Interviewer: The target is an EthD family reductase from Pseudomonadota: MIRITGTYVWREGARFDHETYEREHMALTRELLTPLGLTRLEAERFLHPKGPRAGEPVAATNAYFASLEQAQAALAQAGAQLAAHVAQYTDLQPQLRLSQLTSIA

The starting antibody Fv, numbered sequentially along each chain, is: VH: QVQLVQSGAEVKKPGSSVKVSCKASGGIFRHFIIHWVRQAPGQGLEWMGEILIMYDETDYNQRFKGRVTITADESTSTAYMELSSLRSEDTAVYYCARQPRYSFFRELDIWGQGTLVTVSS VL: DIVMTQTPLSLSVTPGQPASISCRSSQSLEDEGGFNSLHWYLQKPGQSPQLLIYEAFMQASGVPDRFSGSGSGTDFTLKISRVEAEDVGVYYCMQSLQSPWTFGQGTKLEIK

Here is the predicted structure of the unmutated complex.
Amino acid sequence: MIRITGTYVWREGARFDHETYEREHMALTRELLTPLGLTRLEAERFLHPKGPRAGEPVAATNAYFASLEQAQAALAQAGAQLAAHVAQYTDLQPQLRLSQLTSIA
Amino acid sequence: QVQLVQSGAEVKKPGSSVKVSCKASGGIFRHFIIHWVRQAPGQGLEWMGEILIMYDETDYNQRFKGRVTITADESTSTAYMELSSLRSEDTAVYYCARQPRYSFFRELDIWGQGTLVTVSS
Amino acid sequence: DIVMTQTPLSLSVTPGQPASISCRSSQSLEDEGGFNSLHWYLQKPGQSPQLLIYEAFMQASGVPDRFSGSGSGTDFTLKISRVEAEDVGVYYCMQSLQSPWTFGQGTKLEIK
């Protein structure tokens, strides 16, 4: 199983609209990626009771695929449209990471 | 549709400076990262530096350290590259190019038409 | 600086035949996220460079399907499945993993 993670890391003066991200961006992501092999989708909101400091993550998207080929094809086909939507909820750029997962439990 | 339109060709003497403009139309200018790339006659491409307009942050190729200054004016949607202490080796076509701030990756997707700067005595 | 080496530096192709261009970097272009910061540009005669492929394999908007990219780490390939007359120009690879961003020397493609 392959996971694509996009992590938003805080910087001073940044903006992050969690409501728009969780509702609109996740809906778009599910719509675009489901026909491309998406098997699971998660949005993380990192908890910062006193607000985030620079360098701390504030949100992350986790998208799951059966294979590396499917994950890469999904980025190639939908990545630009998903990236264009980021401006609607943040001025942060997500940092992308590919992972291979082994299920233990 | 984003377009980048550059200032016209210039002829300069050695030791002088040149300031090339790059005007953006379309898109949201402050969401851009503007790069400058030059090409000497018959030669390849050389990256000079960038400006992240939203934060007014620059990064320069150290080869040009102290000679290149990149700026942007949000009110006119225009980026500038100034190269000082010109030499004949600085004769080149100078391009501006955009990296979209919200791209997942760091590609240059839109390029200006280029500005020929000729340095001759 | 990361050195980008293209081969061949020139090729001449019969229309309708495939073409392949290699780009090698002096160090891995894989970032911490497992993505390769490698892009391909075409500069047609008298024009500015235009983006063809980004992140080694992703086609830029409006680029024909006959263009494809592959590779990882230090070795990358641009393929044209069927060369057309409009594909004439100089092809460049570029890395954006670290500053300064650097280009390959270019590969001139001509029609014979």
């Amino acid at each position: 199983m392959i996971r694509i993670t996009g992590t938003y890391v805080w910087r001073e003066g940044a903006r992050f609209d969690h409501e728009t991200y969780e509702r609109e961006h996740m809906a778009l992501t599910r719509e675009l990626l489901t026909p491309l092999g998406l098997t699971r989708l998660e949005a993380e909101r990192f908890l910062h009771p006193k607000g985030p400091r620079a360098g701390e993550p504030v949100a992350a998207t986790n998208a799951y695929f059966a294979s590396l080929e499917q994950a890469q094809a999904a980025l190639a086909q939908a990545g630009a449209q998903l990236a264009a939507h980021v401006a609607q909820y943040t001025d942060l750029q997500p940092q992308l990471r590919l992972s291979q997962l082994t299920s233990i439990a | 549709q984003v377009q980048l339109v550059q200032s016209g060709a210039e002829v300069k003497k050695p030791g002088s400076s040149v300031k090339v403009s790059c005007k953006a139309s379309g898109g949201i200018f402050r969401h851009f990262i503007i790069h400058w790339v030059r090409q000497a006659p018959g030669q390849g491409l050389e990256w000079m530096g960038e400006i992240l307009i939203m934060y007014d942050e620059t990064d320069y190729n150290q080869r040009f350290k102290g000679r290149v200054t990149i700026t942007a004016d949000e009110s006119t949607s225009t980026a500038y590259m100034e190269l000082s202490s010109l030499r004949s080796e600085d004769t080149a076509v100078y391009y501006c190019a955009r990296q979209p701030r919200y791209s997942f990756f760091r590609e240059l997707d839109i390029w200006g038409q280029g500005t020929l700067v000729t340095v001759s005595s | 600086d990361i050195v980008m080496t293209q081969t061949p530096l020139s090729l001449s192709v019969t229309p309708g035949q495939p073409a392949s261009i290699s780009c090698r970097s002096s160090q891995s272009l894989e970032d911490e996220g497992g993505f390769n910061s490698l892009h391909w540009y075409l500069q047609k005669p008298g024009q500015s460079p235009q983006l063809l492929i980004y992140e080694a394999f992703m086609q830029a908007s409006g680029v024909p399907d006959r263009f494809s990219g592959s590779g990882s780490g230090t070795d990358f390939t641009l393929k044209i499945s069927r060369v057309e007359a409009e594909d004439v120009g100089v092809y460049y690879c570029m890395q954006s993993l670290q500053s300064p961003w650097t280009f390959g020397q270019g590969t001139k493609l001509e029609i014979k």

Where do they meet?

Designer: Heavy CDR-H3 covers a helical stretch of the target and the loop leading to its Leu96 strand, while heavy CDR-H2 reaches target Arg11 and Asp91. Light CDR-L1 follows the strand, and light CDR-L2 meets the helix around target Leu75. All structures and binding effects here are computed and would need experiments to confirm them.

Interviewer: What does light M58W do?

Designer: It is predicted to bind far worse. Methionine rests against target Leu75 and Ala76, whereas the tryptophan variant cannot be placed reliably. The rigid ring may be too bulky beside this helix.

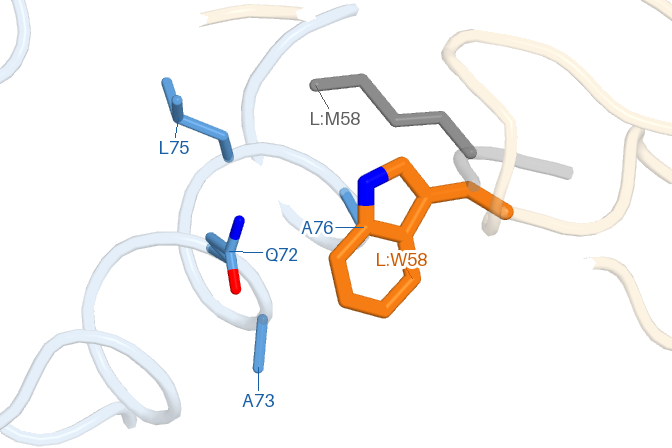
Light M58W is shown with target Gln72, Ala73, Leu75 and Ala76, with the old side chain gray, the new one orange and the target blue. Here and below, any dashes link polar atoms that lie close in one sampled model; the text counts only contacts that most of the models share.

Interviewer: And heavy P100D?

Designer: The calculation favors it, making it the current lead. Neither residue holds a contact with the target, so contacts don't explain the gain. Removing proline might relax CDR-H3.

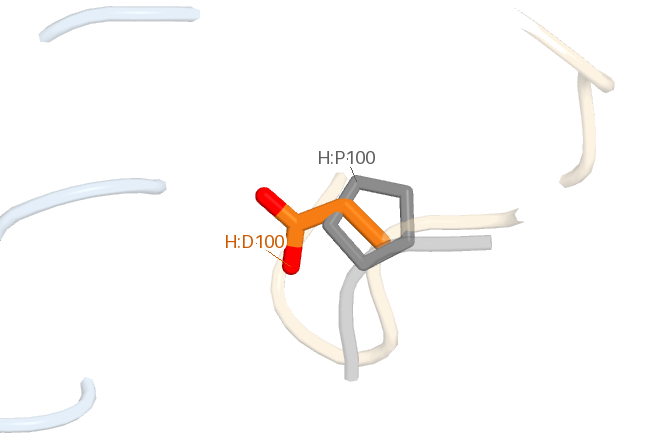
Heavy P100D is shown, with no target residue close enough to draw.

Interviewer: What about heavy E107F/light A56S?

Designer: This variant is predicted to bind better and becomes the current lead. Neither position engages the target consistently, before or after, and heavy Met54 loses touch with target Asp91. The cause is unclear, and neither replacement can be credited alone.

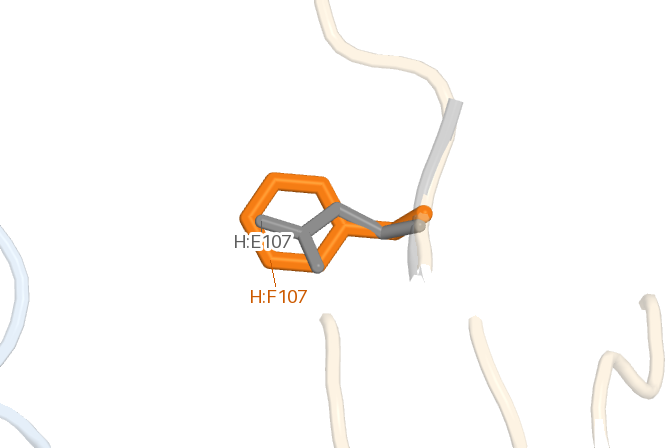
Heavy E107F is shown, with no target residue within drawing range.

Interviewer: How does heavy F105L compare?

Designer: It is strongly disfavored by the calculation. Both side chains touch target Leu96, and heavy Met54 regains target Asp91, so the contacts offer little explanation. Perhaps the ring fills the space or braces CDR-H3 better than leucine.

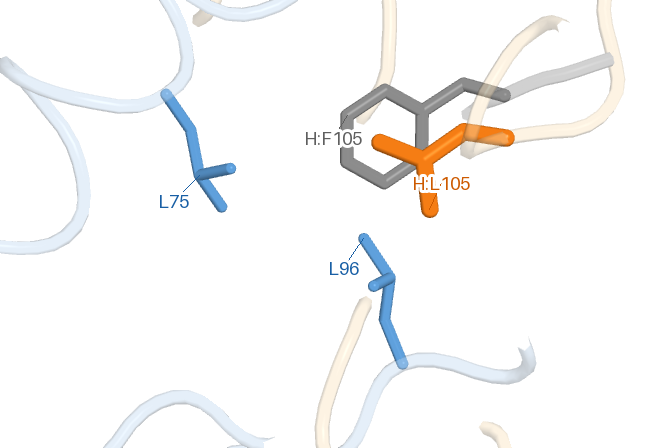
Heavy F105L appears beside target Leu75 and Leu96.

Interviewer: What happens with light F35W?

Designer: Predicted binding is worse. Phenylalanine lies against target Leu75, Leu96, Arg97 and Leu98. Tryptophan keeps the leucines, trades Arg97 for target Ile4 and hydrogen-bonds to the Leu96 backbone, while heavy Phe104 and Phe105 gain target Leu75. The larger ring may make these extra contacts at some cost in fit.

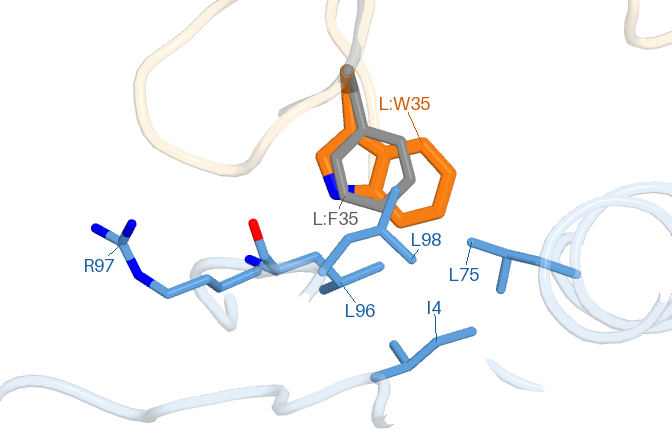
Light F35W is drawn with target Ile4, Leu75, Leu96, Arg97 and Leu98.

Interviewer: And light Y54T/F57T?

Designer: The calculation disfavors the pair. Light Tyr54, in the framework, only grazes target Ala76, while light Phe57 leans on target Gln72. Neither threonine keeps a contact, probably for lack of reach, though their effects aren't separated here.

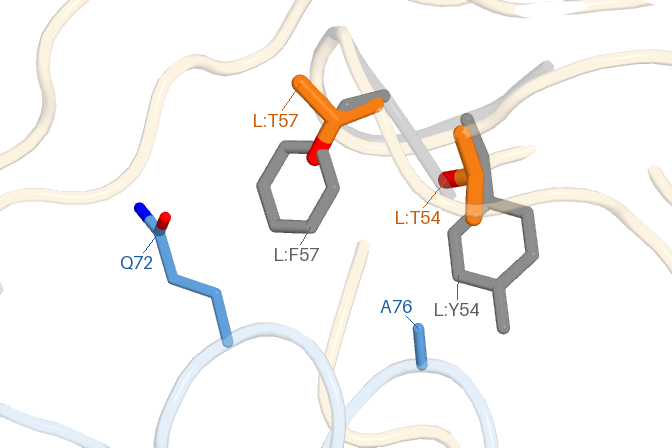
Light Y54T/F57T is shown near target Gln72 and Ala76.

Interviewer: What comes of heavy F104I/light M58L?

Designer: It is predicted to bind much worse, with no dependable model of the complex. In the current lead, heavy Phe104 nestles among target Gly79, Leu82, Ala83, Pro94 and Leu96, and light Met58 covers target Leu75 and Ala76. Both replacements stay hydrophobic, suggesting that shape matters, but either could be responsible.

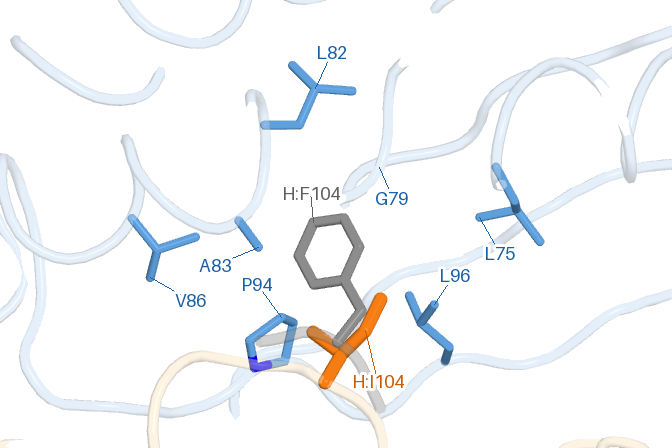
Heavy F104I appears among target residues including Gly79, Leu82, Ala83, Pro94 and Leu96.

Interviewer: How about heavy R101Y?

Designer: It is favored by the calculation and joins the current lead. Arginine puts a positive charge near target Arg11. Tyrosine removes that charge while keeping the hydrogen bonds to target Asp91 and Gln93 and the packing against Gln93. Heavy Tyr55 also gains a hydrogen bond to the Asp91 backbone. Relief of repulsion is a plausible reason.

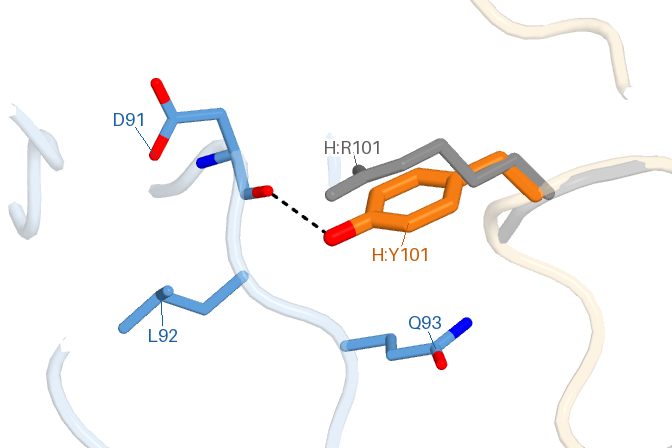
Heavy R101Y is drawn with target Asp91, Leu92 and Gln93.

Interviewer: What does light E32D change?

Designer: Predicted binding is about the same, so the current lead keeps glutamate. Both residues hydrogen-bond to target Arg97 through their own backbone, which may explain why shortening the side chain matters little.

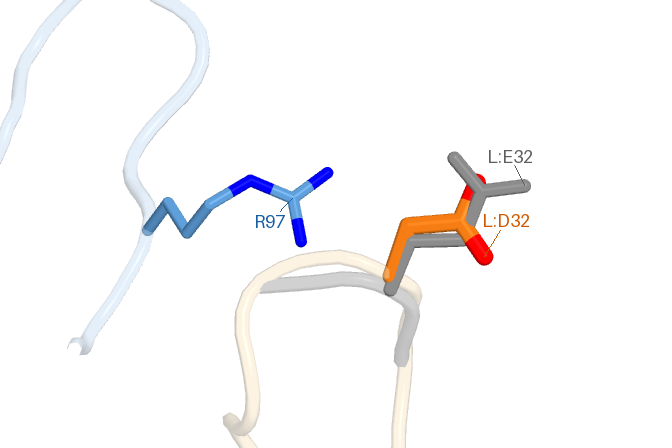
Light E32D is shown beside target Arg97.

Interviewer: And heavy E57R/Y102Q?

Designer: The calculation strongly disfavors it. Heavy Glu57 forms a salt bridge with target Arg11, which arginine cannot make. Heavy Gln102 keeps tyrosine's contacts with target Val86, Ala87, Thr90 and Asp91, adding a hydrogen bond to the target Leu92 backbone. However, heavy Tyr55 and Tyr101 lose their bonds to the Asp91 backbone. Charge reversal is the likelier cause, though it isn't isolated.

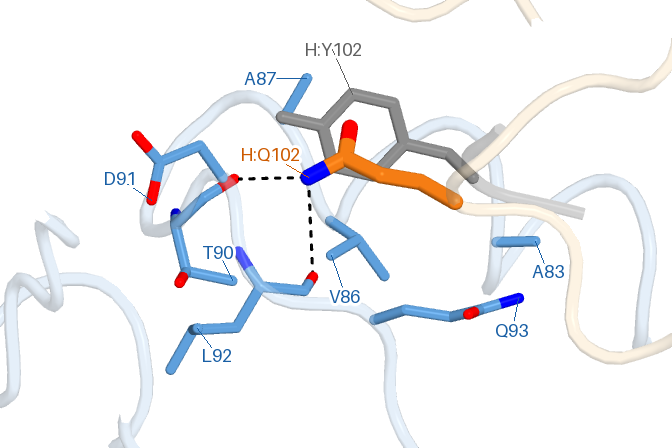
Heavy Y102Q appears with target residues including Val86, Ala87, Thr90, Asp91 and Leu92.

Interviewer: How does heavy Y55T/light Y54G fare?

Designer: This variant is predicted to bind worse. Heavy Tyr55 lies against target Arg11 and bonds to the target Asp91 backbone. Threonine does neither, and the heavy Glu57 salt bridge disappears too, so the ring may help position Arg11. Removing light Tyr54, which brushes target Ala76, could also contribute.

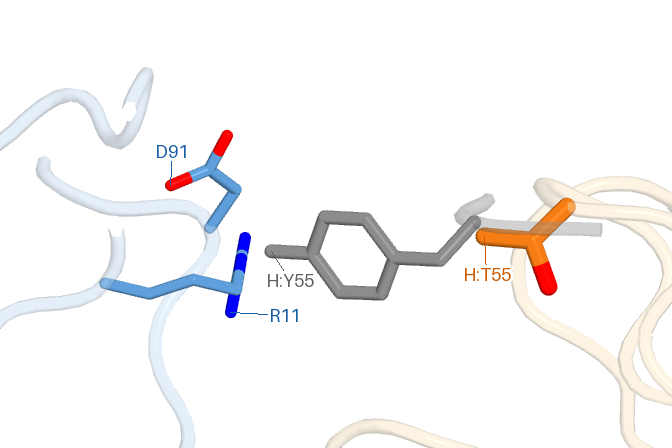
Heavy Y55T is drawn with target Arg11 and Asp91.

Interviewer: What about light G33W?

Designer: It is heavily disfavored by the calculation. Glycine makes a main-chain hydrogen bond with the backbone of target Leu98, and with tryptophan no convincing bound arrangement emerges. Such a close approach probably leaves little room for a side chain.

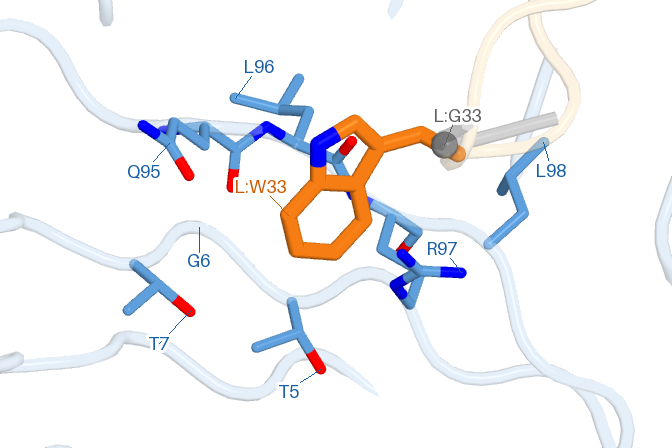
Light G33W is laid onto the earlier design's pose, near target residues including Leu96, Arg97 and Leu98.

Interviewer: And light F57A?

Designer: Binding is predicted to be worse. Alanine loses the ring's contact with target Gln72, and a hydrogen bond gained between heavy Ser103 and target Gln93 apparently doesn't compensate. This suggests the ring gives useful coverage of the helix.

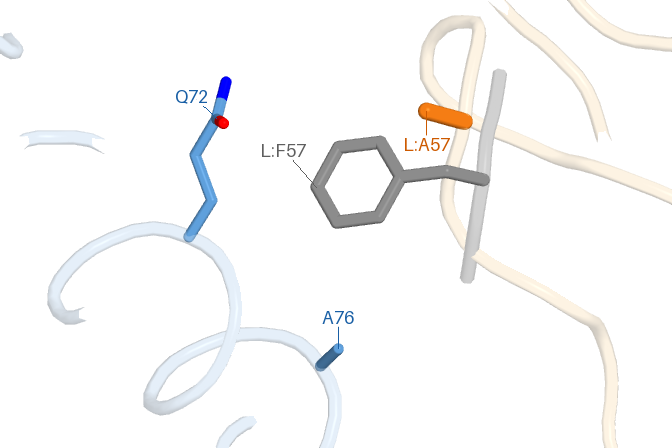
Light F57A is shown with target Gln72 and Ala76.

Interviewer: What is the result for light G33N?

Designer: The calculation disfavors it. Where glycine bonds only to target Leu98, asparagine hydrogen-bonds with target Gln72, Leu96 and Leu98. Yet light Phe35 loses its hold on target Leu96, Arg97 and Leu98. Making room for a side chain seems to cost the nearby ring its packing.

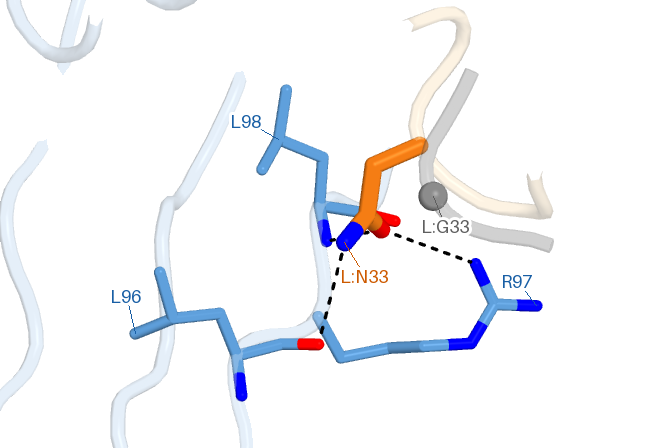
Light G33N is shown with target Leu96, Arg97 and Leu98, with the old binder laid onto the new pose.

Interviewer: And light F57S?

Designer: It is predicted to bind far worse. The ring that meets target Gln72 is gone, and the complex has no trustworthy placement. As with alanine and threonine, a small residue seems a poor substitute, though the contacts don't explain serine's larger penalty.

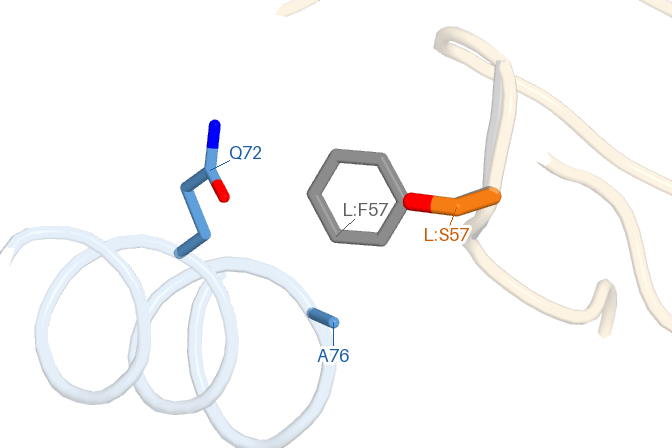
Light F57S is laid onto the earlier design's pose, beside target Gln72 and Ala76.

Interviewer: Which design ranks best overall?

Designer: The one carrying heavy P100D/R101Y/E107F and light A56S, which has a confidently modelled interface and is predicted to bind far better than the start: VH: QVQLVQSGAEVKKPGSSVKVSCKASGGIFRHFIIHWVRQAPGQGLEWMGEILIMYDETDYNQRFKGRVTITADESTSTAYMELSSLRSEDTAVYYCARQDYYSFFRFLDIWGQGTLVTVSS VL: DIVMTQTPLSLSVTPGQPASISCRSSQSLEDEGGFNSLHWYLQKPGQSPQLLIYESFMQASGVPDRFSGSGSGTDFTLKISRVEAEDVGVYYCMQSLQSPWTFGQGTKLEIK

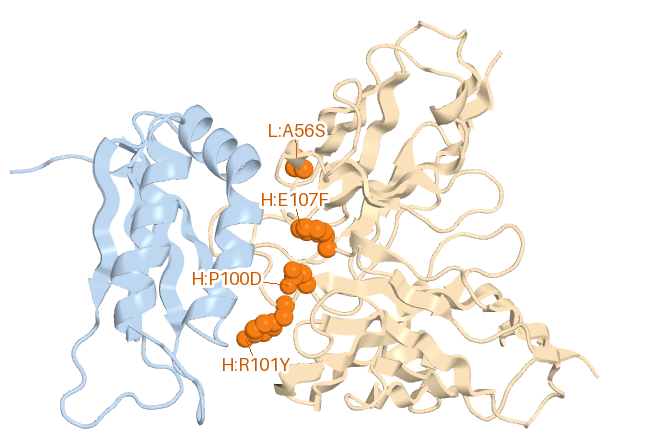
The whole final complex is shown with the target pale blue, the binder pale orange and the side chains that differ from the start as orange spheres.

Interviewer: So what does this target want from a binder?

Designer: The predictions favor phenylalanines at heavy 104, heavy 105 and light 35 around target Leu96, with light Phe57 and Met58 against the helix. Along the strand they favor glycine at light 33, while light 32 accepts either acidic residue.

Around target Arg11 and the Asp91 loop, they favor acidic heavy Glu57 and neutral, hydrogen-bonding tyrosines at heavy 55, 101 and 102. The evidence for heavy 55, 57, 102 and 104 comes only from paired replacements. Away from direct contact, they prefer heavy Asp100, and heavy Phe107 together with light Ser56.

They argue against positive charge near target Arg11, shrinking the contacting aromatic residues, and tryptophan at light 33, 35 or 58. Extra contacts alone do not ensure better predicted binding.